# Minibinder swaps against prefoldin subunit alpha

The target is the alpha subunit of prefoldin, a molecular chaperone, from Sulfolobaceae.

Target sequence, possibly a single domain: MSQGQGGITLDELIAQADYLKRYIDSLQRTQLELLESINSIDSAKQAIETMKSGNKEMLVFIDRKGYLLAKVGGIIGDKVTVHLGLSYYAEVDLDSAIKILDKRKDEISKAAQDLNNELQKAASTYNQIVDILNQIQQAAARRQQGE

Starting binder, 94 residues: SDEEEMLELIKEIRKLIRKAGKLSPDYGDDDDDDDEILGIIAAMNGTPEERKEAAKILKRLIELFERLSKIPGVNVIPVSGPGTLEDYYKKLLQ

Co-folded model of the target and the binder:
């Protein structure tokens, strides 16, 4: 027999557990996106370091999904164009581009840390609710057996 | 230094861009590839208070991008797309 304590019902606990599971799944998907962004920034920084070391052949993506790549022999000039957001870009020298990318990586890394802390909190709360539900289920099972 | 000023301006710009994205209640739910302009678009269809907040953010961003463009060695480029920040700001004032 399940019994609510302090005004919370079994149905409310089940709904809260379901909500938290979906919330955790959403946070995990966002975590993967942040990690991919960090990897993309690291790749961009490595490309800049290659540019600084001389005109070397490299394959560059023409489209975001990589259905078409082109082989290039280097950059024209001494500047690159770095995304700032809202379709705005900054054309700057290579060293400045690295510093801008580093700041963007710091921003994403802080977001990833905050997300991981939120995941830990949500998982802890979820586990507490599941433990309560298991206790209610066990109490119901013993009543059925001993009665 | 010019470099330190550039980095501080970009930091402030990034903070406001994130704030703009949060104007959409759905930002961060299923918008992994959407840019922050969707928050501005959502606010355009919102309450007068939401439109006013969006207008404040856009006005400040326009000012910050202008200051960034005045730093020697920095060329700020708005790439063609659905609209410029000034276009959205004007629509919010109507």
């Amino acid at each position: 027999m399940s019994q609510g304590q302090g005004g919370i019902t079994l149905d409310e606990l089940i709904a809260q557990a379901d909500y938290l599971k979906r919330y955790i799944d959403s946070l995990q998907r966002t975590q993967l996106e942040l990690l991919e962004s960090i990897n993309s920034i690291d790749s961009a920084k490595q490309a800049i370091e290659t540019m600084k070391s001389g005109n070397k052949e490299m394959l560059v993506f023409i489209d975001r999904k990589g259905y078409l790549l082109a082989k290039v022999g280097g950059i024209i000039g001494d500047k690159v164009t770095v995304h700032l957001g809202l379709s705005y870009y900054a054309e700057v020298d290579l060293d400045s581009a690295i510093k801008i990318l580093d700041k963007r990586k710091d921003e994403i890394s802080k977001a990833a840390q905050d997300l991981n802390n939120e995941l830990q909190k949500a998982a802890s709360t979820y586990n507490q609710i599941v433990d309560i539900l298991n206790q209610i289920q066990q109490a119901a099972a013993r009543r059925q057996q001993g009665e | 230094s010019d470099e330190e000023e550039m980095l501080e301006l970009i930091k402030e710009i990034r903070k406001l861009i994130r704030k703009a994205g949060k104007l959409s209640p759905d930002y961060g739910d299923d918008d992994d590839d959407d840019d922050e302009i969707l928050g501005i678009i959502a606010a355009m269809n919102g309450t007068p208070e939401e439109r006013k907040e969006a207008a404040k953010i856009l006005k400040r961003l326009i000012e910050l991008f202008e200051r960034l463009s005045k730093i020697p060695g920095v060329n700020v480029i708005p790439v063609s797309g659905p609209g410029t920040l000034e276009d959205y700001y004007k629509k919010l004032l109507q």

The site centres on two target strands and their connecting loop, which present Leu84, Leu86, Tyr88 and Tyr89. A neighbouring target helix adds Ile100 and the charged Lys99, Arg104 and Glu107.

All structures and binding effects here are computed and would need confirming by experiment. Each candidate is built on the reference, the best design so far, and compared with it.

## Candidate 1: E36Q

Binder Glu36, in helix 2, rests against target Leu86. The model says E36Q strengthens the interface, and it enters the reference.

Gln36 only grazes Leu86, but binder Asp31 gains a salt bridge to target Arg104, and binder Asp33 hydrogen-bonds to target His83 and meets Gly85. Binder Asp32 also escapes the like charge of target Glu33. Removing a charge may let this very acidic stretch settle better.

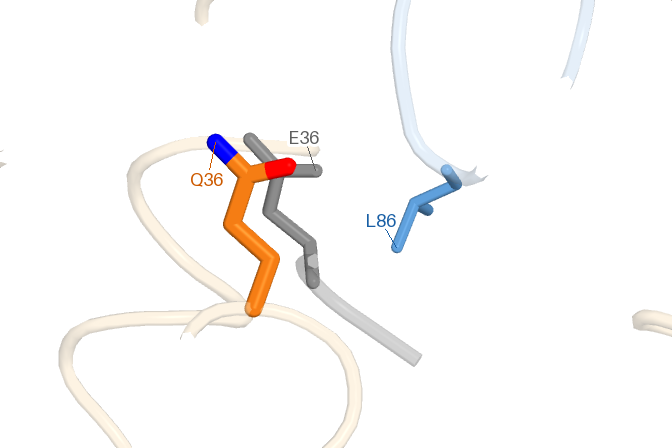
E36Q beside target Leu86, with the old side chain gray, the new one orange and target residues blue. Dashes in these pictures mark polar contacts in a single prediction; only those that persist from model to model count as bonds in the text.

## Candidate 2: F65V

Binder Phe65, in helix 3, lies against target Leu84 and Tyr88. Benchmarked against the reference, F65V ranks far lower for predicted binding and is dropped.

Val65 reaches only Tyr88, and binder Asp33 loses contacts with target Gly85 and Ser87. A short, beta-branched side chain probably fills this space poorly and suits the helix less.

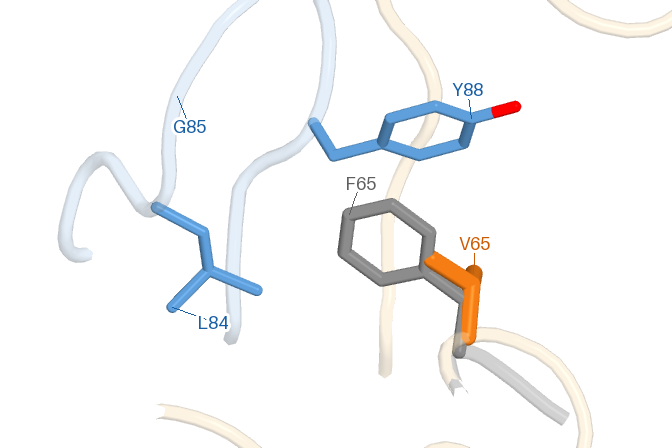
F65V with target Leu84, Gly85 and Tyr88.

## Candidate 3: I17L

Binder Ile17, in helix 1, covers target Gly85 and Leu86. Under I17L, interaction is predicted to be disfavoured, so isoleucine stays.

Leu17 touches the same residues. Binder Gln36 gains packing with target Leu86, while binder Arg14 loses it with target Arg104. These shifts do not clearly explain the result, though side-chain shape may matter.

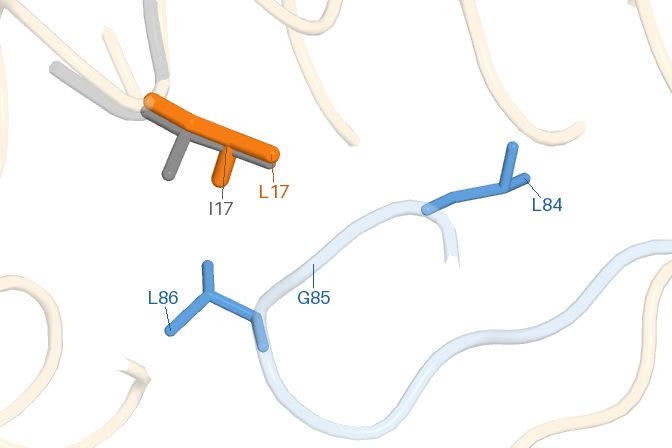
I17L with target Leu84, Gly85 and Leu86.

## Candidate 4: E3Q

Binder Glu3, in helix 1, forms a salt bridge with target Lys99. The model says E3Q leaves interface strength about the same, and the reference stands.

Gln3 still leans on Lys99 and hydrogen-bonds to it and to target Ser96, plausibly offsetting the lost charge pair.

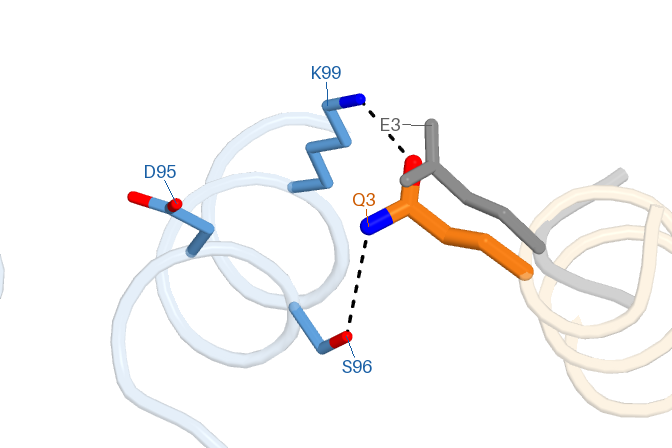
E3Q with target Asp95, Ser96 and Lys99.

## Candidate 5: P78H

Binder Pro78, in the strand that pairs with the target, contacts target Tyr88. P78H ranks above the reference for predicted binding and is carried forward.

His78 touches both target Ser87 and Tyr88, and binder Leu85 gains a backbone hydrogen bond to Tyr88. The larger ring, or release from proline's backbone constraint, may improve the fit.

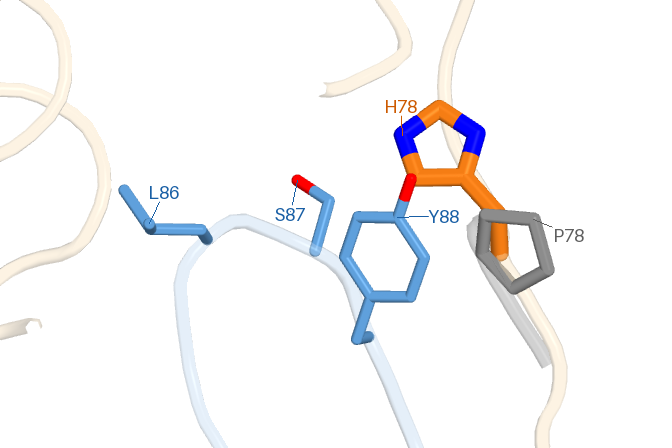
P78H with target Leu86, Ser87 and Tyr88.

## Candidate 6: A55I, F65L and L93N

Binder Ala55 (helix 3) and Leu93 (helix 4) make no lasting target contact, while Phe65 touches target Leu84 and Tyr88. Under these swaps, predicted interaction is essentially unaffected, and none is kept.

Ile55 and Asn93 stay off the interface, Leu65 retains only Tyr88, and binder Ile37 gains contact with target Leu86. Leucine may be bulky enough where valine is not, although the accompanying swaps could be compensating.

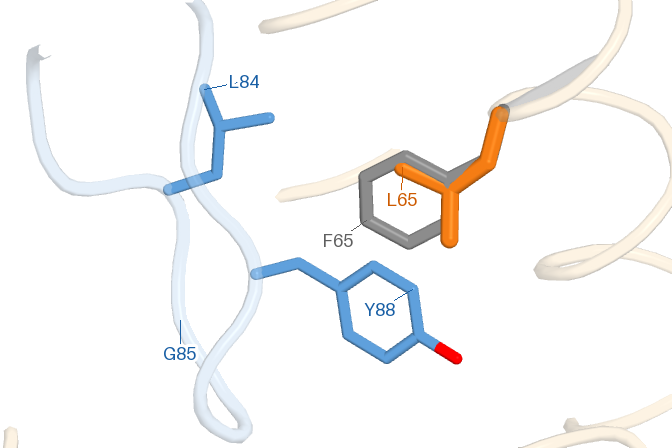
F65L with target Leu84, Gly85 and Tyr88.

## Candidate 7: D29F

Binder Asp29, in a loop, brushes target Thr30, Leu34 and Ala111. The model says D29F leaves binding roughly unchanged, so aspartate stays.

Phe29 lies against target Leu27, Asp114, Leu115 and Glu118. This patch is partly acidic, so the cost of covering charges may cancel the added hydrophobic contact.

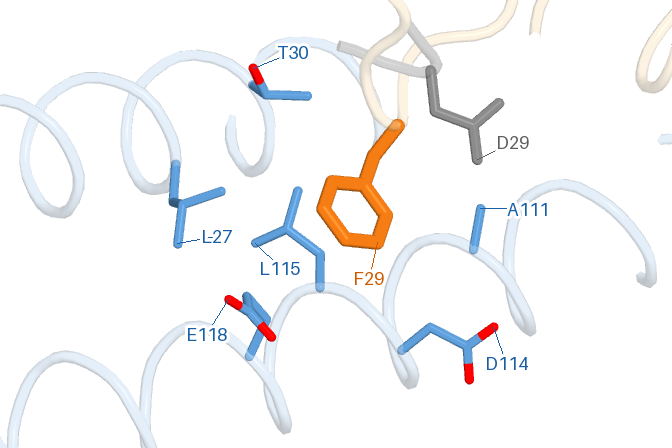
D29F with target Leu27, Thr30, Ala111, Asp114, Leu115 and Glu118.

## Candidate 8: I37K, V76H and L85Q

Binder Ile37 (helix 2) grazes target Leu86, and binder Val76 (strand) grazes target Tyr88 and Tyr89. Binder Leu85 (helix 4) meets Tyr88 through packing and a backbone hydrogen bond. Against the reference, this candidate ranks far lower for predicted binding and is discarded.

No reliable bound arrangement emerges. Making these hydrophobic residues polar could disturb the interface or the binder's fold, and no single swap can be blamed.

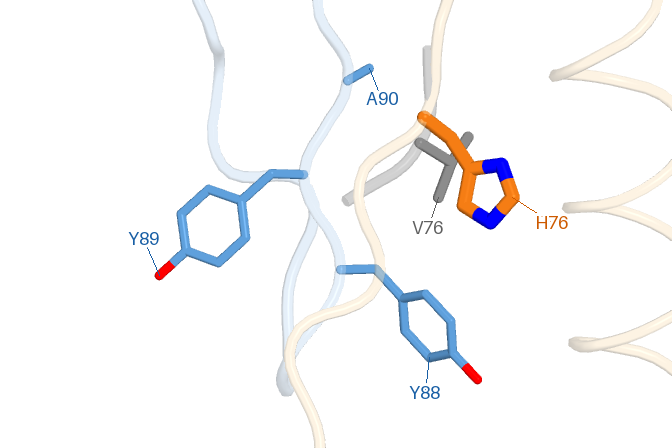
V76H with target Tyr88, Tyr89 and Ala90.

## Candidate 9: L7K, I10F and L61Y

In binder helix 1, Leu7 contacts target Lys99 and Ile100, while Ile10 contacts target Leu84 and Ile100. Binder Leu61 (helix 3) skims target Leu86. Under these swaps, interaction is predicted to be strongly disfavoured, and the reference stands.

The model cannot place this binder with confidence. Charge repulsion near Lys99 and crowding by the new rings are both possible causes.

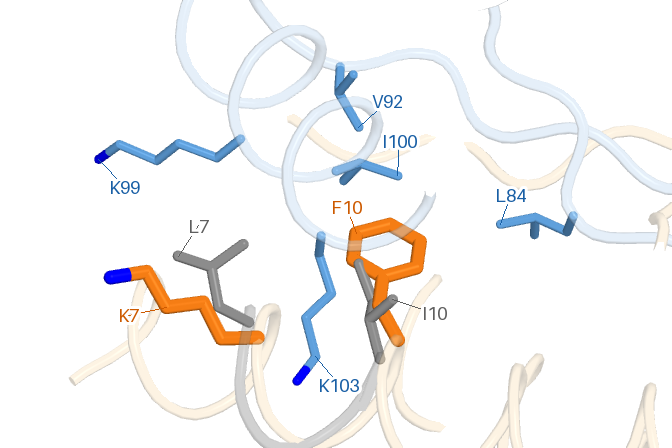
I10F and L7K with target Leu84, Val92, Lys99, Ile100 and Lys103.

## Candidate 10: R18H, I40F and F65Q

Binder Arg18 (helix 1) forms a salt bridge with target Glu107. Binder Ile40 (helix 2) touches target Leu86, and binder Phe65 touches target Leu84 and Tyr88. The model says these swaps weaken the interface, so they are dropped.

His18 offers Glu107 only a hydrogen bond, Phe40 keeps Leu86, and Gln65 scarcely reaches Tyr88. The lost charge pair and lost hydrophobic packing may both contribute.

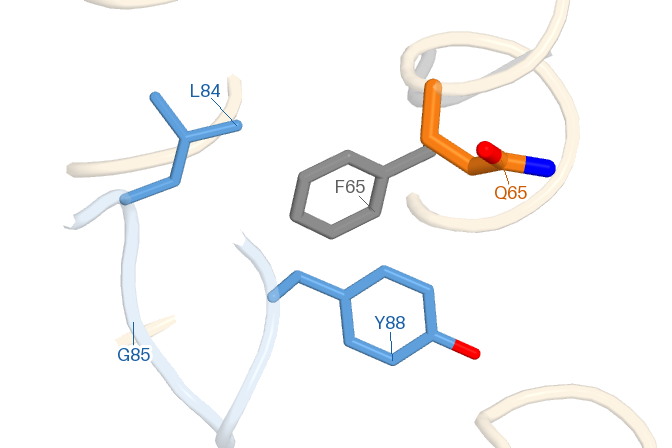
F65Q with target Leu84, Gly85 and Tyr88.

## Candidate 11: D31N, L68M and V74I

Binder Asp31 (loop) pairs with target Arg104, touches Ile108 and lies near the like-charged Glu107. Binder Leu68 (helix 3) grazes target Leu84, and binder Val74 (loop) contacts target Val92. The candidate ranks below the reference for predicted binding and is set aside.

Asn31 loses steady contact, Met68 settles on Leu84, and Ile74 keeps Val92. Binder Leu7 and Ile10 lose target Ile100 and Leu84, respectively. The missing salt bridge and looser helix 1 may outweigh new contacts along the binder's strand.

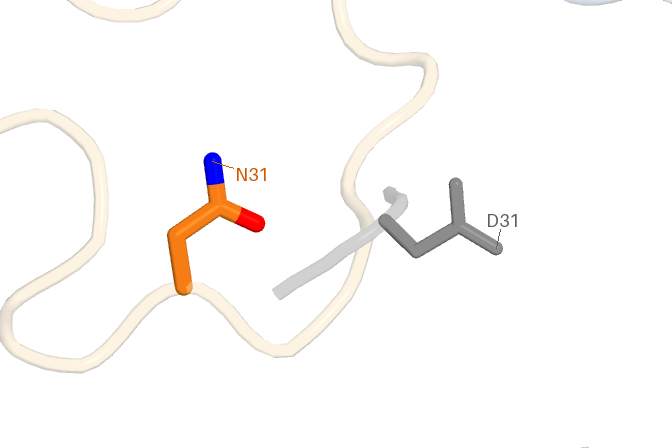
D31N, with the old binder laid onto the new pose and no target residue close enough to draw.

## Candidate 12: L7E, F65Y and N75D

Binder Leu7 touches target Lys99 and Ile100, and binder Phe65 touches target Leu84 and Tyr88. Binder Asn75 (strand) hydrogen-bonds to target Glu91. Under these swaps, predicted interaction is about unchanged, and none is adopted.

Tyr65 keeps the ring's packing and adds a hydrogen bond to the backbone of target Gly85. Glu7 hardly reaches Lys99, and Asp75 keeps its backbone pairing but puts a like charge beside Glu91. Gains and losses may cancel.

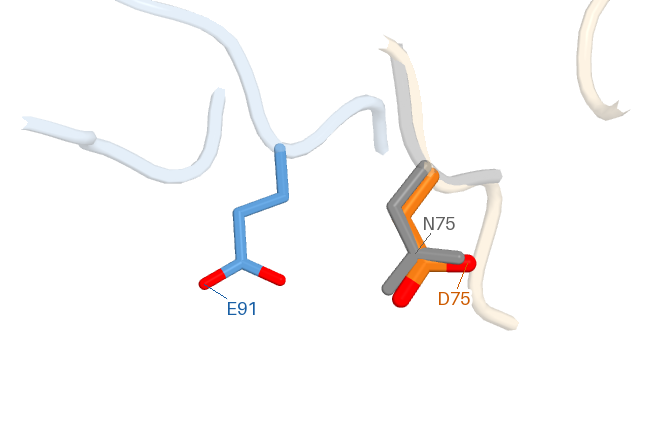
N75D with target Glu91.

## Candidate 13: V79L

Binder Val79, just past the strand, pairs backbones with target Ser87 and leans on Tyr89. The model says V79L leaves the interface intact, with similar strength, so the reference stands.

Leu79 makes the same contacts, suggesting that either aliphatic side chain suffices.

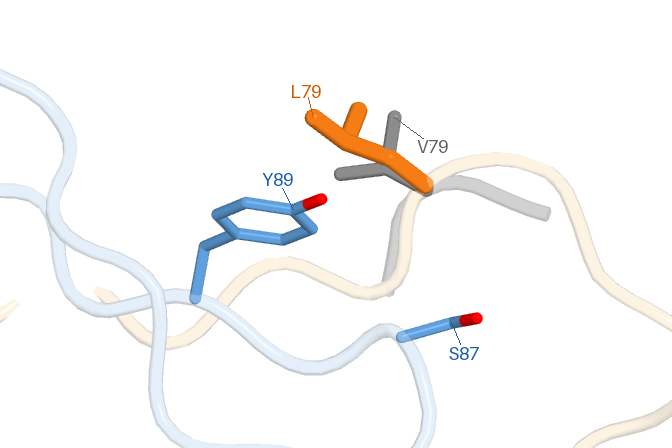
V79L with target Ser87 and Tyr89.

## Candidate 14: G28K, F65Y and V79L

Binder Gly28 (loop) brushes target Thr30. Binder Phe65 contacts target Leu84 and Tyr88, and binder Val79 contacts target Ser87 and Tyr89. Benchmarked against the reference, this candidate ranks higher for predicted binding, and all three swaps are carried forward.

Lys28 has no lasting target contact, Leu79 preserves valine's contacts, and Tyr65 again adds the bond to target Gly85. Binder Ile37 replaces Ile40 against target Leu86. Tyrosine's hydroxyl is a plausible contributor, as is lysine's charge beside the binder's acidic stretch, but neither is tested alone.

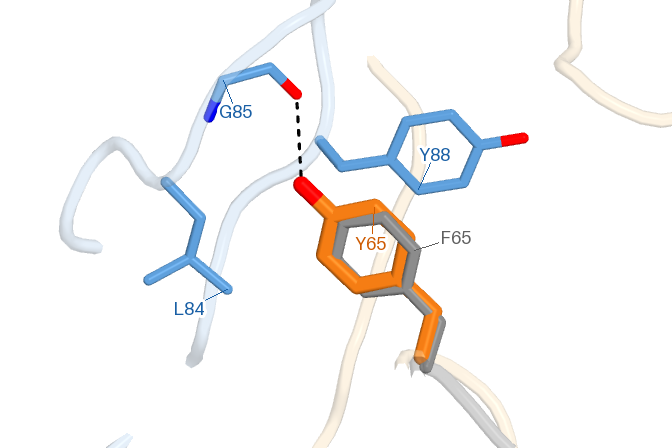
F65Y with target Leu84, Gly85 and Tyr88.

## Candidate 15: E3V, L79I and P82D

Binder Glu3 forms a salt bridge with target Lys99, binder Leu79 contacts target Ser87 and Tyr89, and binder Pro82 (loop) skims Ser87. Under these swaps, interaction is expected to be largely unaffected, and the reference stays.

Val3 touches Lys99 without the charge pair, Ile79 keeps leucine's contacts, and Asp82 has no steady partner. These positions appear tolerant.

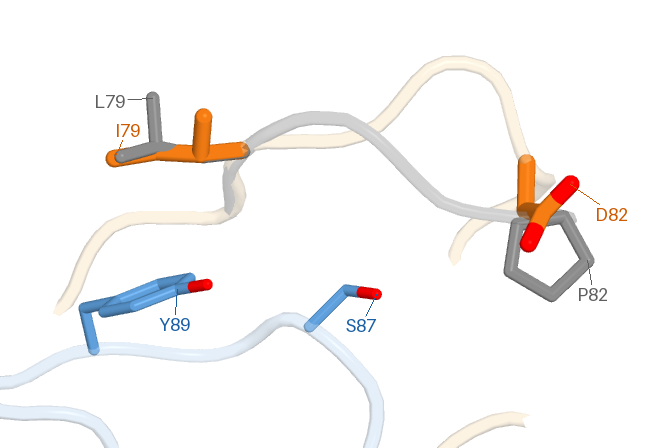
L79I and P82D with target Ser87 and Tyr89.

## Candidate 16: Q36D, G73N and H78N

Binder Gln36 grazes target Leu86, and binder Gly73 (loop) grazes target Lys79, Glu91 and Val92. Binder His78 rests on target Ser87 and Tyr88. The model says these swaps greatly weaken the interface, and they are dropped.

Asp36 and Asn73 keep the same faint contacts, while Asn78 hydrogen-bonds to Ser87 and Tyr88 but packs against only Tyr88. Binder Arg14 loses its bond to the backbone of target Leu84 and its packing with Glu107. That loosening, the restored negative charge at 36 and the lost ring could each contribute.

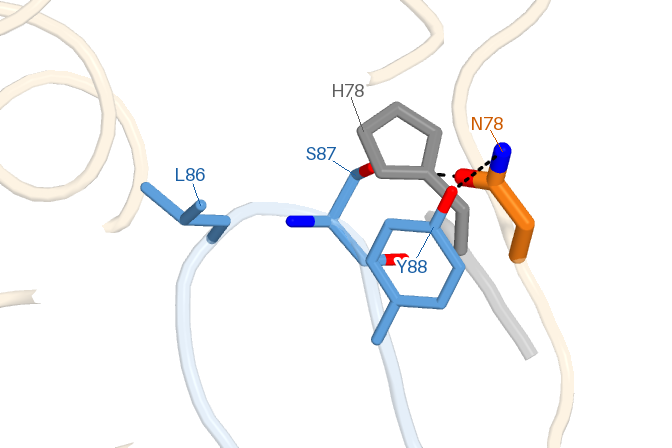
H78N with target Leu86, Ser87 and Tyr88.

## The design with G28K, E36Q, F65Y, P78H and V79L

Candidate 14 is the overall best, with a confidently modelled interface and predicted binding far better than the starting design's.

Final sequence: SDEEEMLELIKEIRKLIRKAGKLSPDYKDDDDDDDQILGIIAAMNGTPEERKEAAKILKRLIELYERLSKIPGVNVIHLSGPGTLEDYYKKLLQ

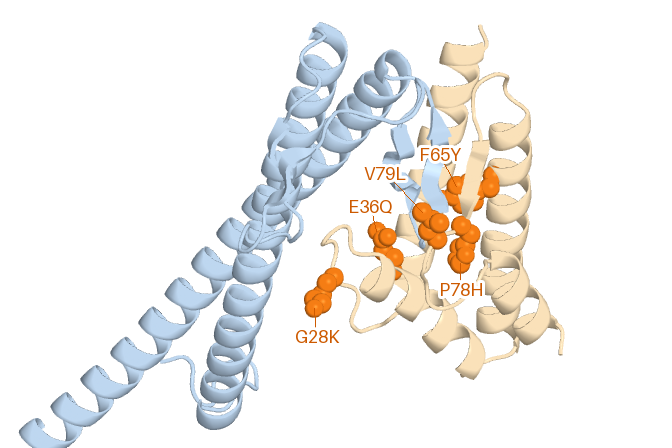
The whole final complex, with the target pale blue, the binder pale orange and side chains that differ from the start as orange spheres.

## What this target wants from a binder

The predictions favour hydrophobic cover over target Leu84, Leu86, Tyr88 and Ile100, supplied by binder Met6, Leu7, Ile10, Ile17, Ile37, Leu85 and a bulky residue at 65. Tyrosine there also bonds to the target backbone. Binder positions 75, 77 and 79 pair backbones with target Glu91, Tyr89 and Ser87, and histidine is preferred to proline at binder position 78.

Around this core, the favoured design pairs binder Arg14 with target Glu107 and binder Asp31 with target Arg104. It has neutral glutamine at 36, and its Asp33 hydrogen-bonds to the target loop. Binder positions 3, 29 and 79 tolerate the swaps tried.

The predictions argue against valine at binder position 65 and leucine at 17. On the less specific evidence of combined swaps, they also discourage making several hydrophobic positions polar, crowding positions 10 and 61 with rings, removing the charges at 18 or 31, and returning an acid to 36.